Side-chain chemistry of a minibinder against Bordetella HscB

How do you cover a surface that is oily in one place and charged right next door? Nonpolar side chains favor burial, while charged ones need water or a partner. That is the problem posed by a largely helical site on our target, the co-chaperone protein HscB homolog from Bordetella bronchiseptica.

Here is the target: MAADDHFSLFGLPTRFALDPVQLEQAWRAVAARVHPDRYATASAAERRVAMQWAARANEAYRQLRDPMLRARYLCEQAGVDLQTESNTAMDPAFLMQQMEWREMLDDARRDPAAFAALRAELEQARLRMQQTLSELIDERGDYQQAGTKVREWMFVEKLAQELSAAQPMQ

And here is our starting binder, 67 residues long: SLSPHERRVYERFVSIFGDEILAAFFASSASDEEKRQLAIRSLRRLFPGEPPEALERYYLELRRRFA

Folding the sequences together gives this model.
């Protein structure tokens, strides 16, 4: 059957957990099949189709290589709408954690120890979110709660970006 | 109704969290009293020199703006 989603394009099972080496190898194999050198004598129509497949493969690779984007894709494929979400229902425990992290970010602007501590906490949060998403998606099929976790992860990444911009001067 | 000093503290608090987080906080499923307690706790921690009555005024301004 024709490839109709990102995972099938790469011959991978539709799961949150994946091997990044296997994903990259599959992407390289697709890229090799559509490389311009293979279409030097092809018709204009054949070259256009090859370019469309290359663009599709690159977009699919981009979305699957990043665990947060991968989880978002899986949730959207299951019918969970994350793009127009008002973000009205955030778990109170997560909001409390966000408030604590934002307080640490304020300190991190002038305290290298606070900077390092927050960076470590955000990395641990990323690891826990990946573990939780693997369970929610791959073991339970609970895409509603997975969507909630992806929205929470988006806030973590925004905070990580602000932390990087706030690095103290030496 | 915030004094100039109180306006500066309030705006500092808002800048620490940003509009998106504060809007999500007030939109969350937590009860109104849980939201108040969490906001006051954070205000007290960030601005320990502020009197309790000022913290209440900051919370009411947050609720007015973001709820």
């Amino acid at each position: 059957m024709a490839a109709d989603d990102h995972f099938s394009l790469f011959g991978l099972p539709t799961r949150f957990a994946l091997d990044p080496v296997q994903l990259e190898q599959a992407w390289r194999a697709v890229a090799a099949r559509v490389h311009p050198d293979r279409y030097a004598t092809a018709s204009a129509a054949e070259r256009r189709v090859a370019m469309q497949w290359a663009a599709r493969a690159n977009e699919a690779y981009r979305q699957l290589r990043d665990p947060m984007l991968r989880a978002r894709y899986l949730c959207e494929q299951a019918g969970v709408d994350l793009q127009t979400e008002s973000n009205t229902a955030m778990d109170p425990a997560f909001l409390m954690q966000q408030m604590e992290w934002r307080e640490m970010l304020d300190d991190a602007r002038r305290d290298p120890a606070a900077f390092a501590a927050l960076r470590a906490e955000l990395e641990q949060a990323r690891l826990r979110m990946q573990q939780t998403l693997s369970e929610l998606i791959d073991e339970r099929g609970d895409y509603q709660q997975a969507g909630t976790k992806v929205r929470e992860w988006m806030f973590v990444e925004k905070l990580a970006q602000e932390l990087s911009a706030a690095q103290p001067m030496q | 109704s915030l004094s100039p000093h109180e306006r500066r503290v309030y705006e500092r608090f808002v800048s620490i969290f940003g509009d998106e987080i504060l809007a999500a906080f007030f939109a969350s499923s937590a009860s109104d009293e849980e939201k108040r307690q969490l906001a006051i706790r954070s205000l007290r921690r960030l601005f320990p020199g502020e009197p309790p009555e000022a913290l209440e005024r900051y919370y009411l301004e947050l609720r007015r703006r973001f709820a």

Every structure and every verdict on binding here comes from computation, not experiment. We compare each mutant with the baseline, meaning the best design so far, and all mutations are in the binder.

Mutant 1. We begin with Ala24Arg, in helix 2, where alanine rests against the target's Met90. This mutation is expected to lower affinity for the target. The mutant has no reliably modelled pose, so we can only infer that a long, charged side chain suits this small nonpolar contact poorly. We keep alanine.

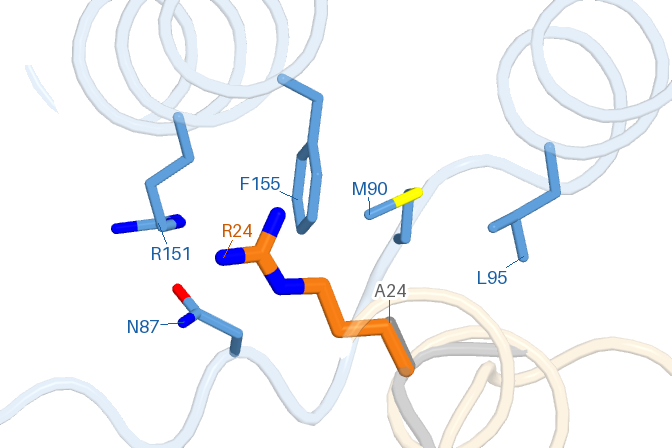
Ala24Arg laid onto the earlier design's pose, with the old side chain gray, the new one orange, and target residues including Met90, Leu95 and Phe155 blue. Throughout, dashed lines are the polar contacts of just the one model drawn; the discussion ignores those that don't recur across predictions.

Mutant 2. Next door, Phe25Arg replaces a ring that lies against the target's Leu95 and Met99. Predicted affinity goes down. Again the binder cannot be placed with confidence, but the likely cost is trading a hydrophobic contact for a charge that is hard to bury. Phenylalanine stays.

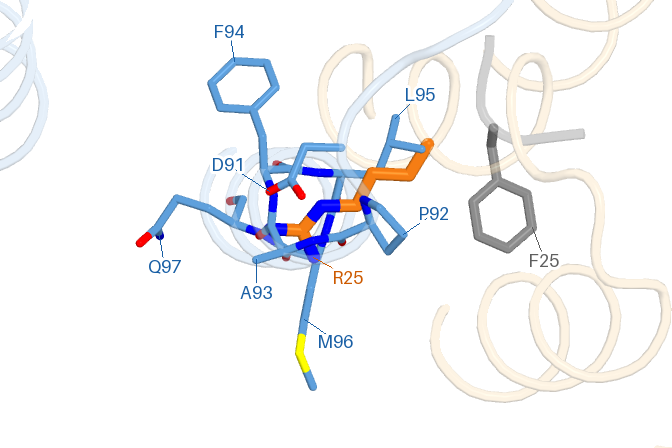
Phe25Arg laid onto the earlier design's pose, with target residues including Pro92, Leu95 and Met96.

Mutant 3. Now take Ala30Met, at a loop position with no steady target contact. The prediction is that this variant binds far more strongly. Methionine reaches the target's Met96, probably burying nonpolar surface that alanine is too short to cover. This becomes our baseline.

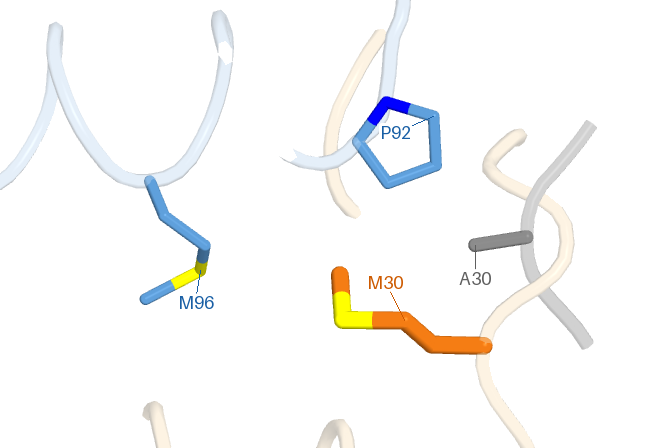
Ala30Met with target residues Pro92 and Met96.

Mutant 4. In helix 3, Arg45 leans on the target's Glu103 and forms a salt bridge with it. Arg45Glu reverses that charge, and is expected to lower affinity sharply. No dependable pose emerges, though we can infer that attraction gives way to repulsion along an acidic stretch of the target. We keep arginine.

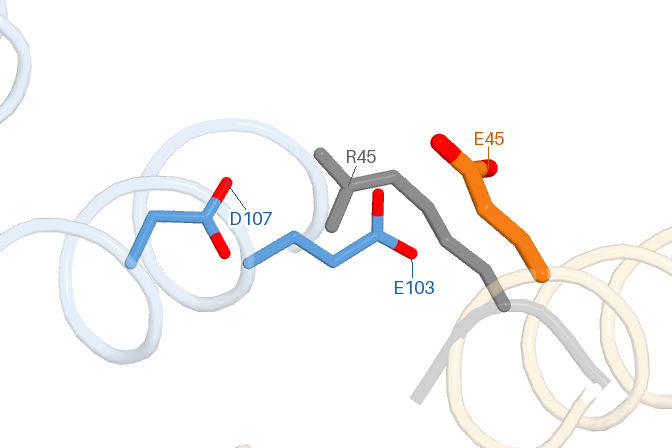
Arg45Glu with target residues Glu103 and Asp107.

Mutant 5. Ile21Leu moves a branch in a helix 2 side chain that touches the target's Gln98 and Phe155. Here predicted affinity goes up. Leucine keeps both partners. Elsewhere, binder Arg41 gains a salt bridge to target Glu100, while binder Phe17 and Ala24 lose contact with target Glu103 and Met90, respectively. Perhaps leucine, which favors helices more, lets the interface settle differently. We carry it forward.

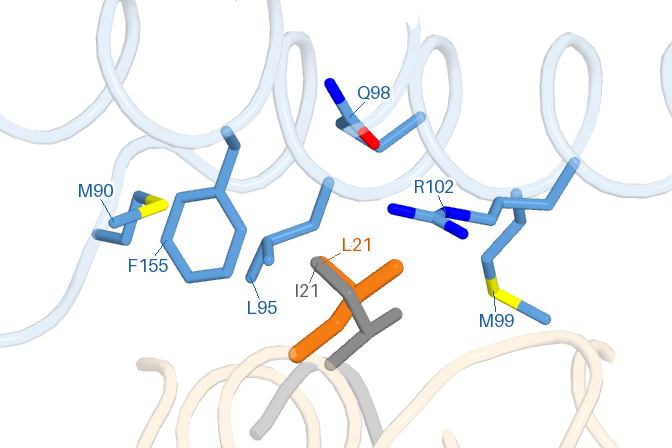
Ile21Leu with target residues including Gln98, Met99 and Phe155.

Mutant 6. Arg8Asp reverses a charge in helix 1, at a position with no lasting hold on the target. As modelled, this variant binds about as strongly as the baseline. Aspartate finds no partner either. Binder Arg12 and Arg41 lose their salt bridges to target Asp106 and Glu100, but Arg12 also escapes the like charge of target Arg109, so the effects may cancel. The baseline stands.

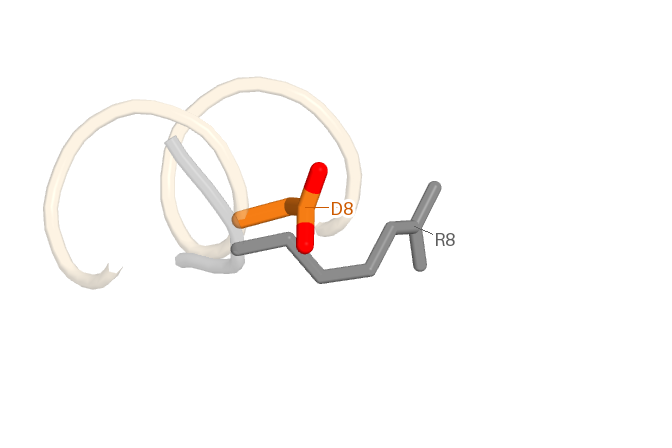
Arg8Asp, with no target residue close enough to draw.

Mutant 7. Back in helix 2, Glu20 lies against the target's Phe155. Glu20Val is expected to reduce affinity. Valine still touches that ring, so the contacts don't explain the result. One possibility is that valine, branched close to the backbone, suits the helix less well. Glutamate stays.

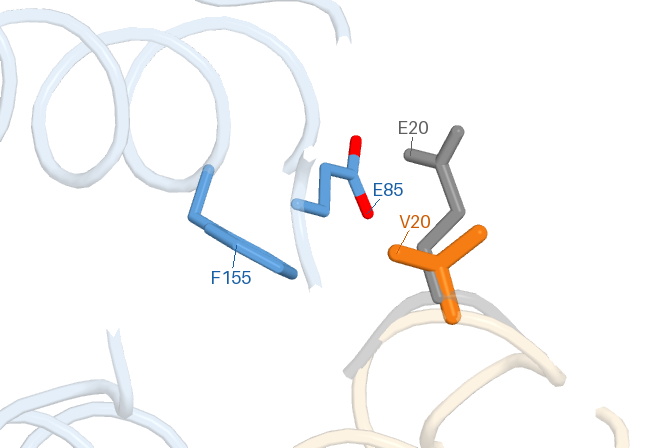
Glu20Val with target residues Glu85 and Phe155.

Mutant 8. Phe17Met replaces a helix 1 ring that sits against the target's Met99 and Arg102. Computed affinity rises. Methionine keeps both contacts and adds a backbone hydrogen bond with Arg102. Its flexible side chain plausibly lets the backbone approach more favorably while still covering nonpolar surface. This is the new baseline.

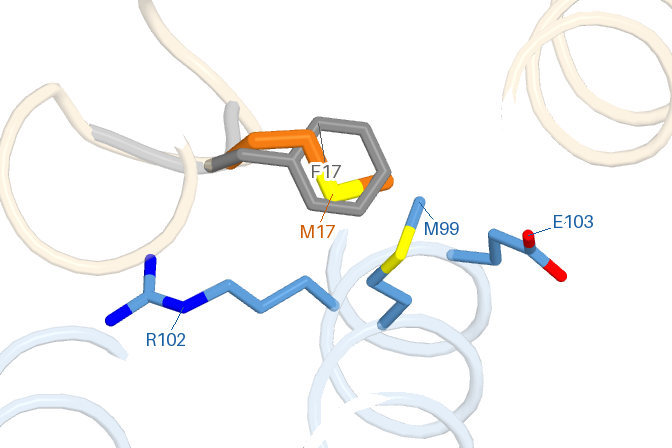
Phe17Met with target residues Met99, Arg102 and Glu103.

Mutant 9. Consider Leu46Tyr, in helix 3, where leucine touches the target's Glu103. This variant is predicted to bind less strongly. Yet tyrosine keeps that contact, reaches target Asp106 and hydrogen bonds to it. The new bond may not repay the cost of fitting a ring here and displacing water from the acids. We keep leucine.

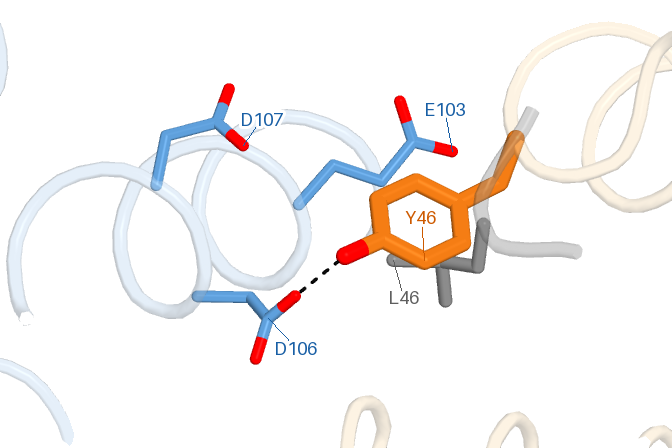
Leu46Tyr with target residues Glu103, Asp106 and Asp107.

Mutant 10. Leu46His puts a smaller ring in place of that same leucine beside target Glu103. The mutation is expected to lower affinity. Histidine touches both Glu103 and Asp106, while binder Arg41 loses its bridge to target Glu100 and binder Arg12 approaches the like charge of target Arg110. A polar ring here may shift the binder unfavorably. Leucine stays.

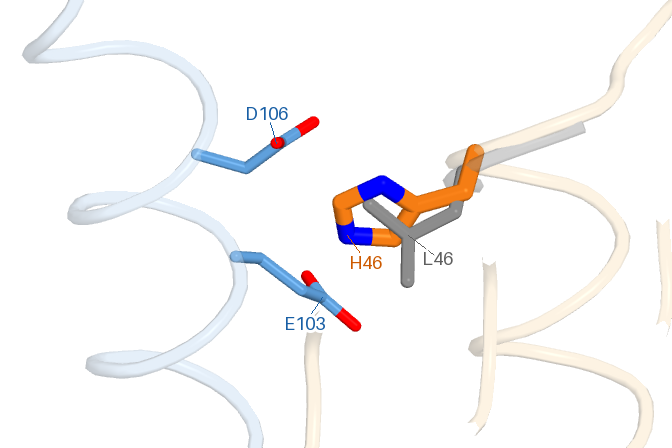
Leu46His with target residues Glu103 and Asp106.

Mutant 11. Pro4Glu changes a residue early in helix 1 that makes no regular contact with the target. Predicted affinity is essentially flat. Glutamate makes none either, so this position is probably too remote to matter much. We stay with the baseline.

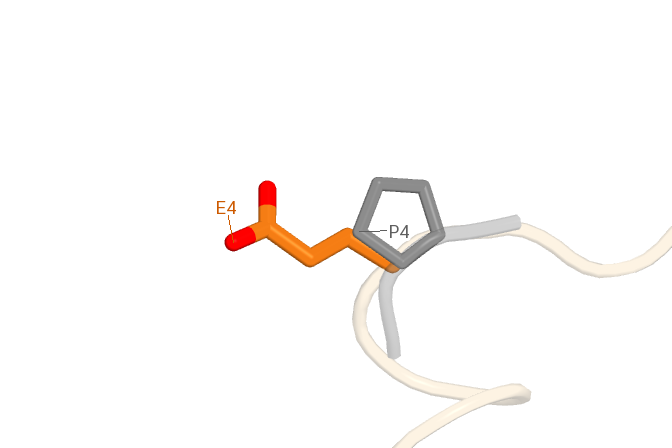
Pro4Glu, with no target residue near enough to show.

Mutant 12. What about Arg12His, where the helix 1 arginine forms a salt bridge with target Asp106? By prediction, this variant binds about as strongly. Histidine only grazes Asp106, which suggests that the bridge contributes little overall, perhaps because water competes for both charges. Arginine remains.

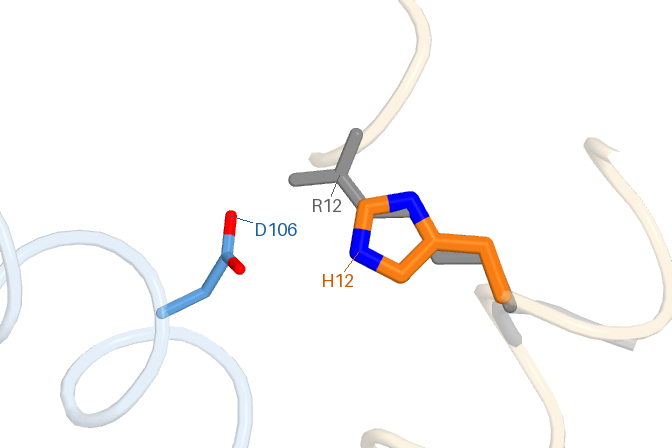
Arg12His with target residue Asp106.

Mutant 13. We return to the loop, where Met30 in the current baseline rests on the target's Pro92. Met30Phe is expected to leave affinity roughly intact. Phenylalanine covers both Pro92 and Met96, and binder Arg45 gains packing against target Glu103. Either large hydrophobic residue seems to serve, and we keep methionine.

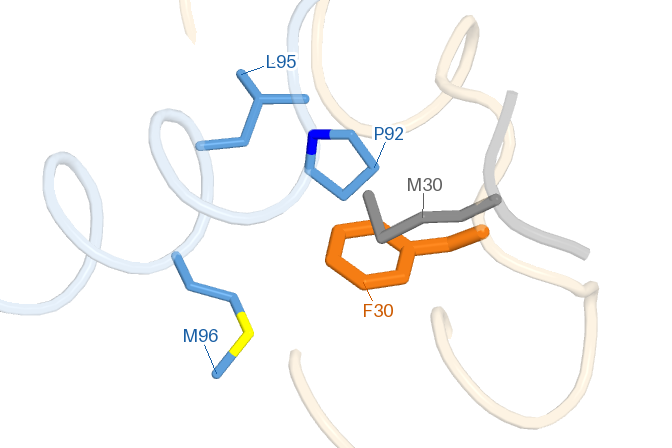
Met30Phe with target residues Pro92, Leu95 and Met96.

Mutant 14. Ala27Leu enlarges a helix 2 residue that just brushes the target's Thr88. Computed affinity holds about level. Leucine merely skims target Ala89, apparently finding little to bury. Binder Arg45 settles against target Glu103, while binder Met17 loses its backbone hydrogen bond. The baseline is unchanged.

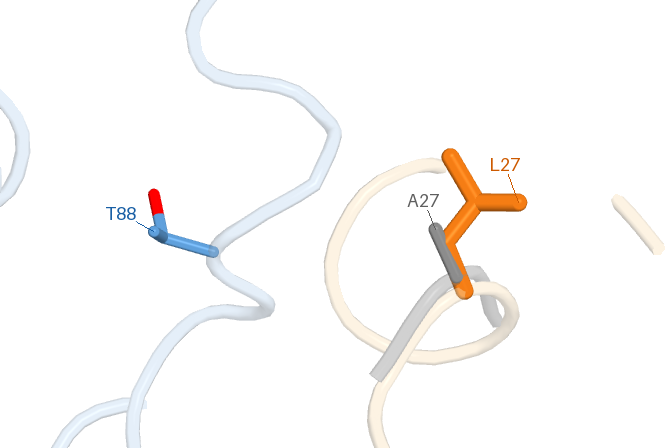
Ala27Leu with target residue Thr88.

Mutant 15. Met17Arg replaces the methionine that touches the target's Met99 and Arg102 and makes a backbone hydrogen bond with the latter. This variant is predicted to bind far less strongly. Arginine still touches Arg102 and bridges to target Asp106, but loses Met99 and the hydrogen bond. Binder Ile16 loses its hold on Arg102, and binder Arg12 its bridge to Asp106. Binder Arg41 and Arg45 gain bridges to target Glu103 and Asp107, respectively, yet these apparently cannot replace the lost close packing. We keep methionine.

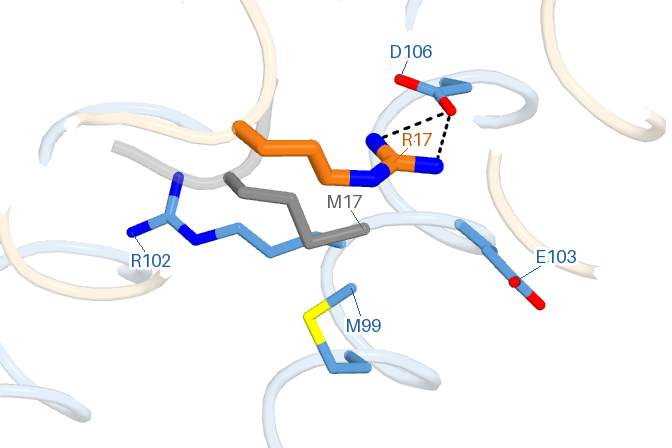
Met17Arg with target residues Met99, Arg102, Glu103 and Asp106.

Mutant 16. Leu46Val shortens the leucine lying against the target's Glu103. The mutation is expected to leave affinity about where it is. Valine keeps the contact, binder Arg45 also packs against Glu103, and binder Met17 loses its backbone hydrogen bond. Set beside tyrosine and histidine, this suggests that an aliphatic side chain fits here better than a polar ring. Leucine remains in the baseline.

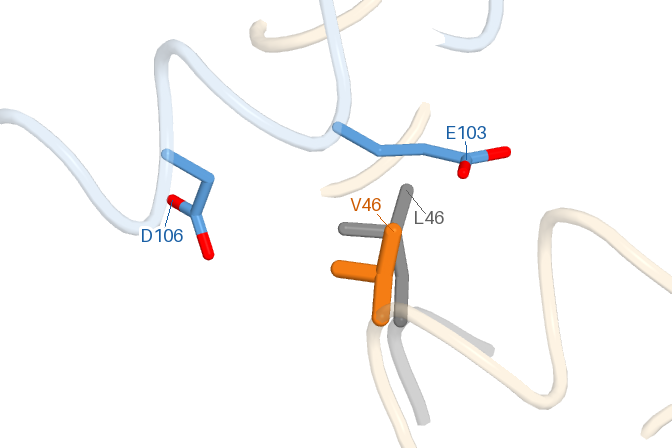
Leu46Val with target residues Glu103 and Asp106.

So the best design overall carries Ala30Met, Ile21Leu and Phe17Met. Its interface is modelled with confidence, and its predicted binding is far better than that of the starting design.

Here is its sequence: SLSPHERRVYERFVSIMGDELLAAFFASSMSDEEKRQLAIRSLRRLFPGEPPEALERYYLELRRRFA

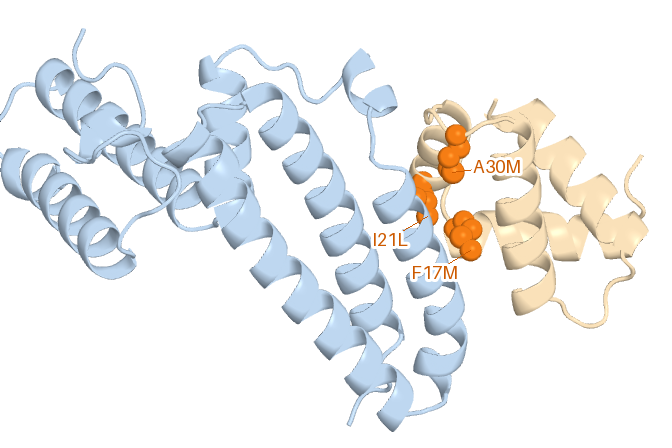
The whole final complex, with the target pale blue, the binder pale orange, and the side chains that differ from the start as orange spheres.

What, then, does this target want? The predictions favor a hydrophobic center, with binder Met17, Leu21 and Phe25 gathered around target Met99, and Leu21 also reaching Gln98 and Phe155. They favor a large nonpolar side chain, methionine or phenylalanine, at binder position 30, near target Pro92 and Met96. Along the acidic stretch, they favor a positive charge at binder position 45 and leucine or valine at 46, both facing target Glu103. Binder Ile16, Leu38, Arg41 and Ser42 also make contacts, though no mutant tests them directly, while the mutations at 4, 8, 12 and 27 make little difference.

In the binder, the predictions argue against arginine at 17, 24 or 25, glutamate at 45, valine at 20, and polar rings at 46. Above all, they favor covering the target's nonpolar patch with well-fitting side chains, and never trading that packing for extra salt bridges.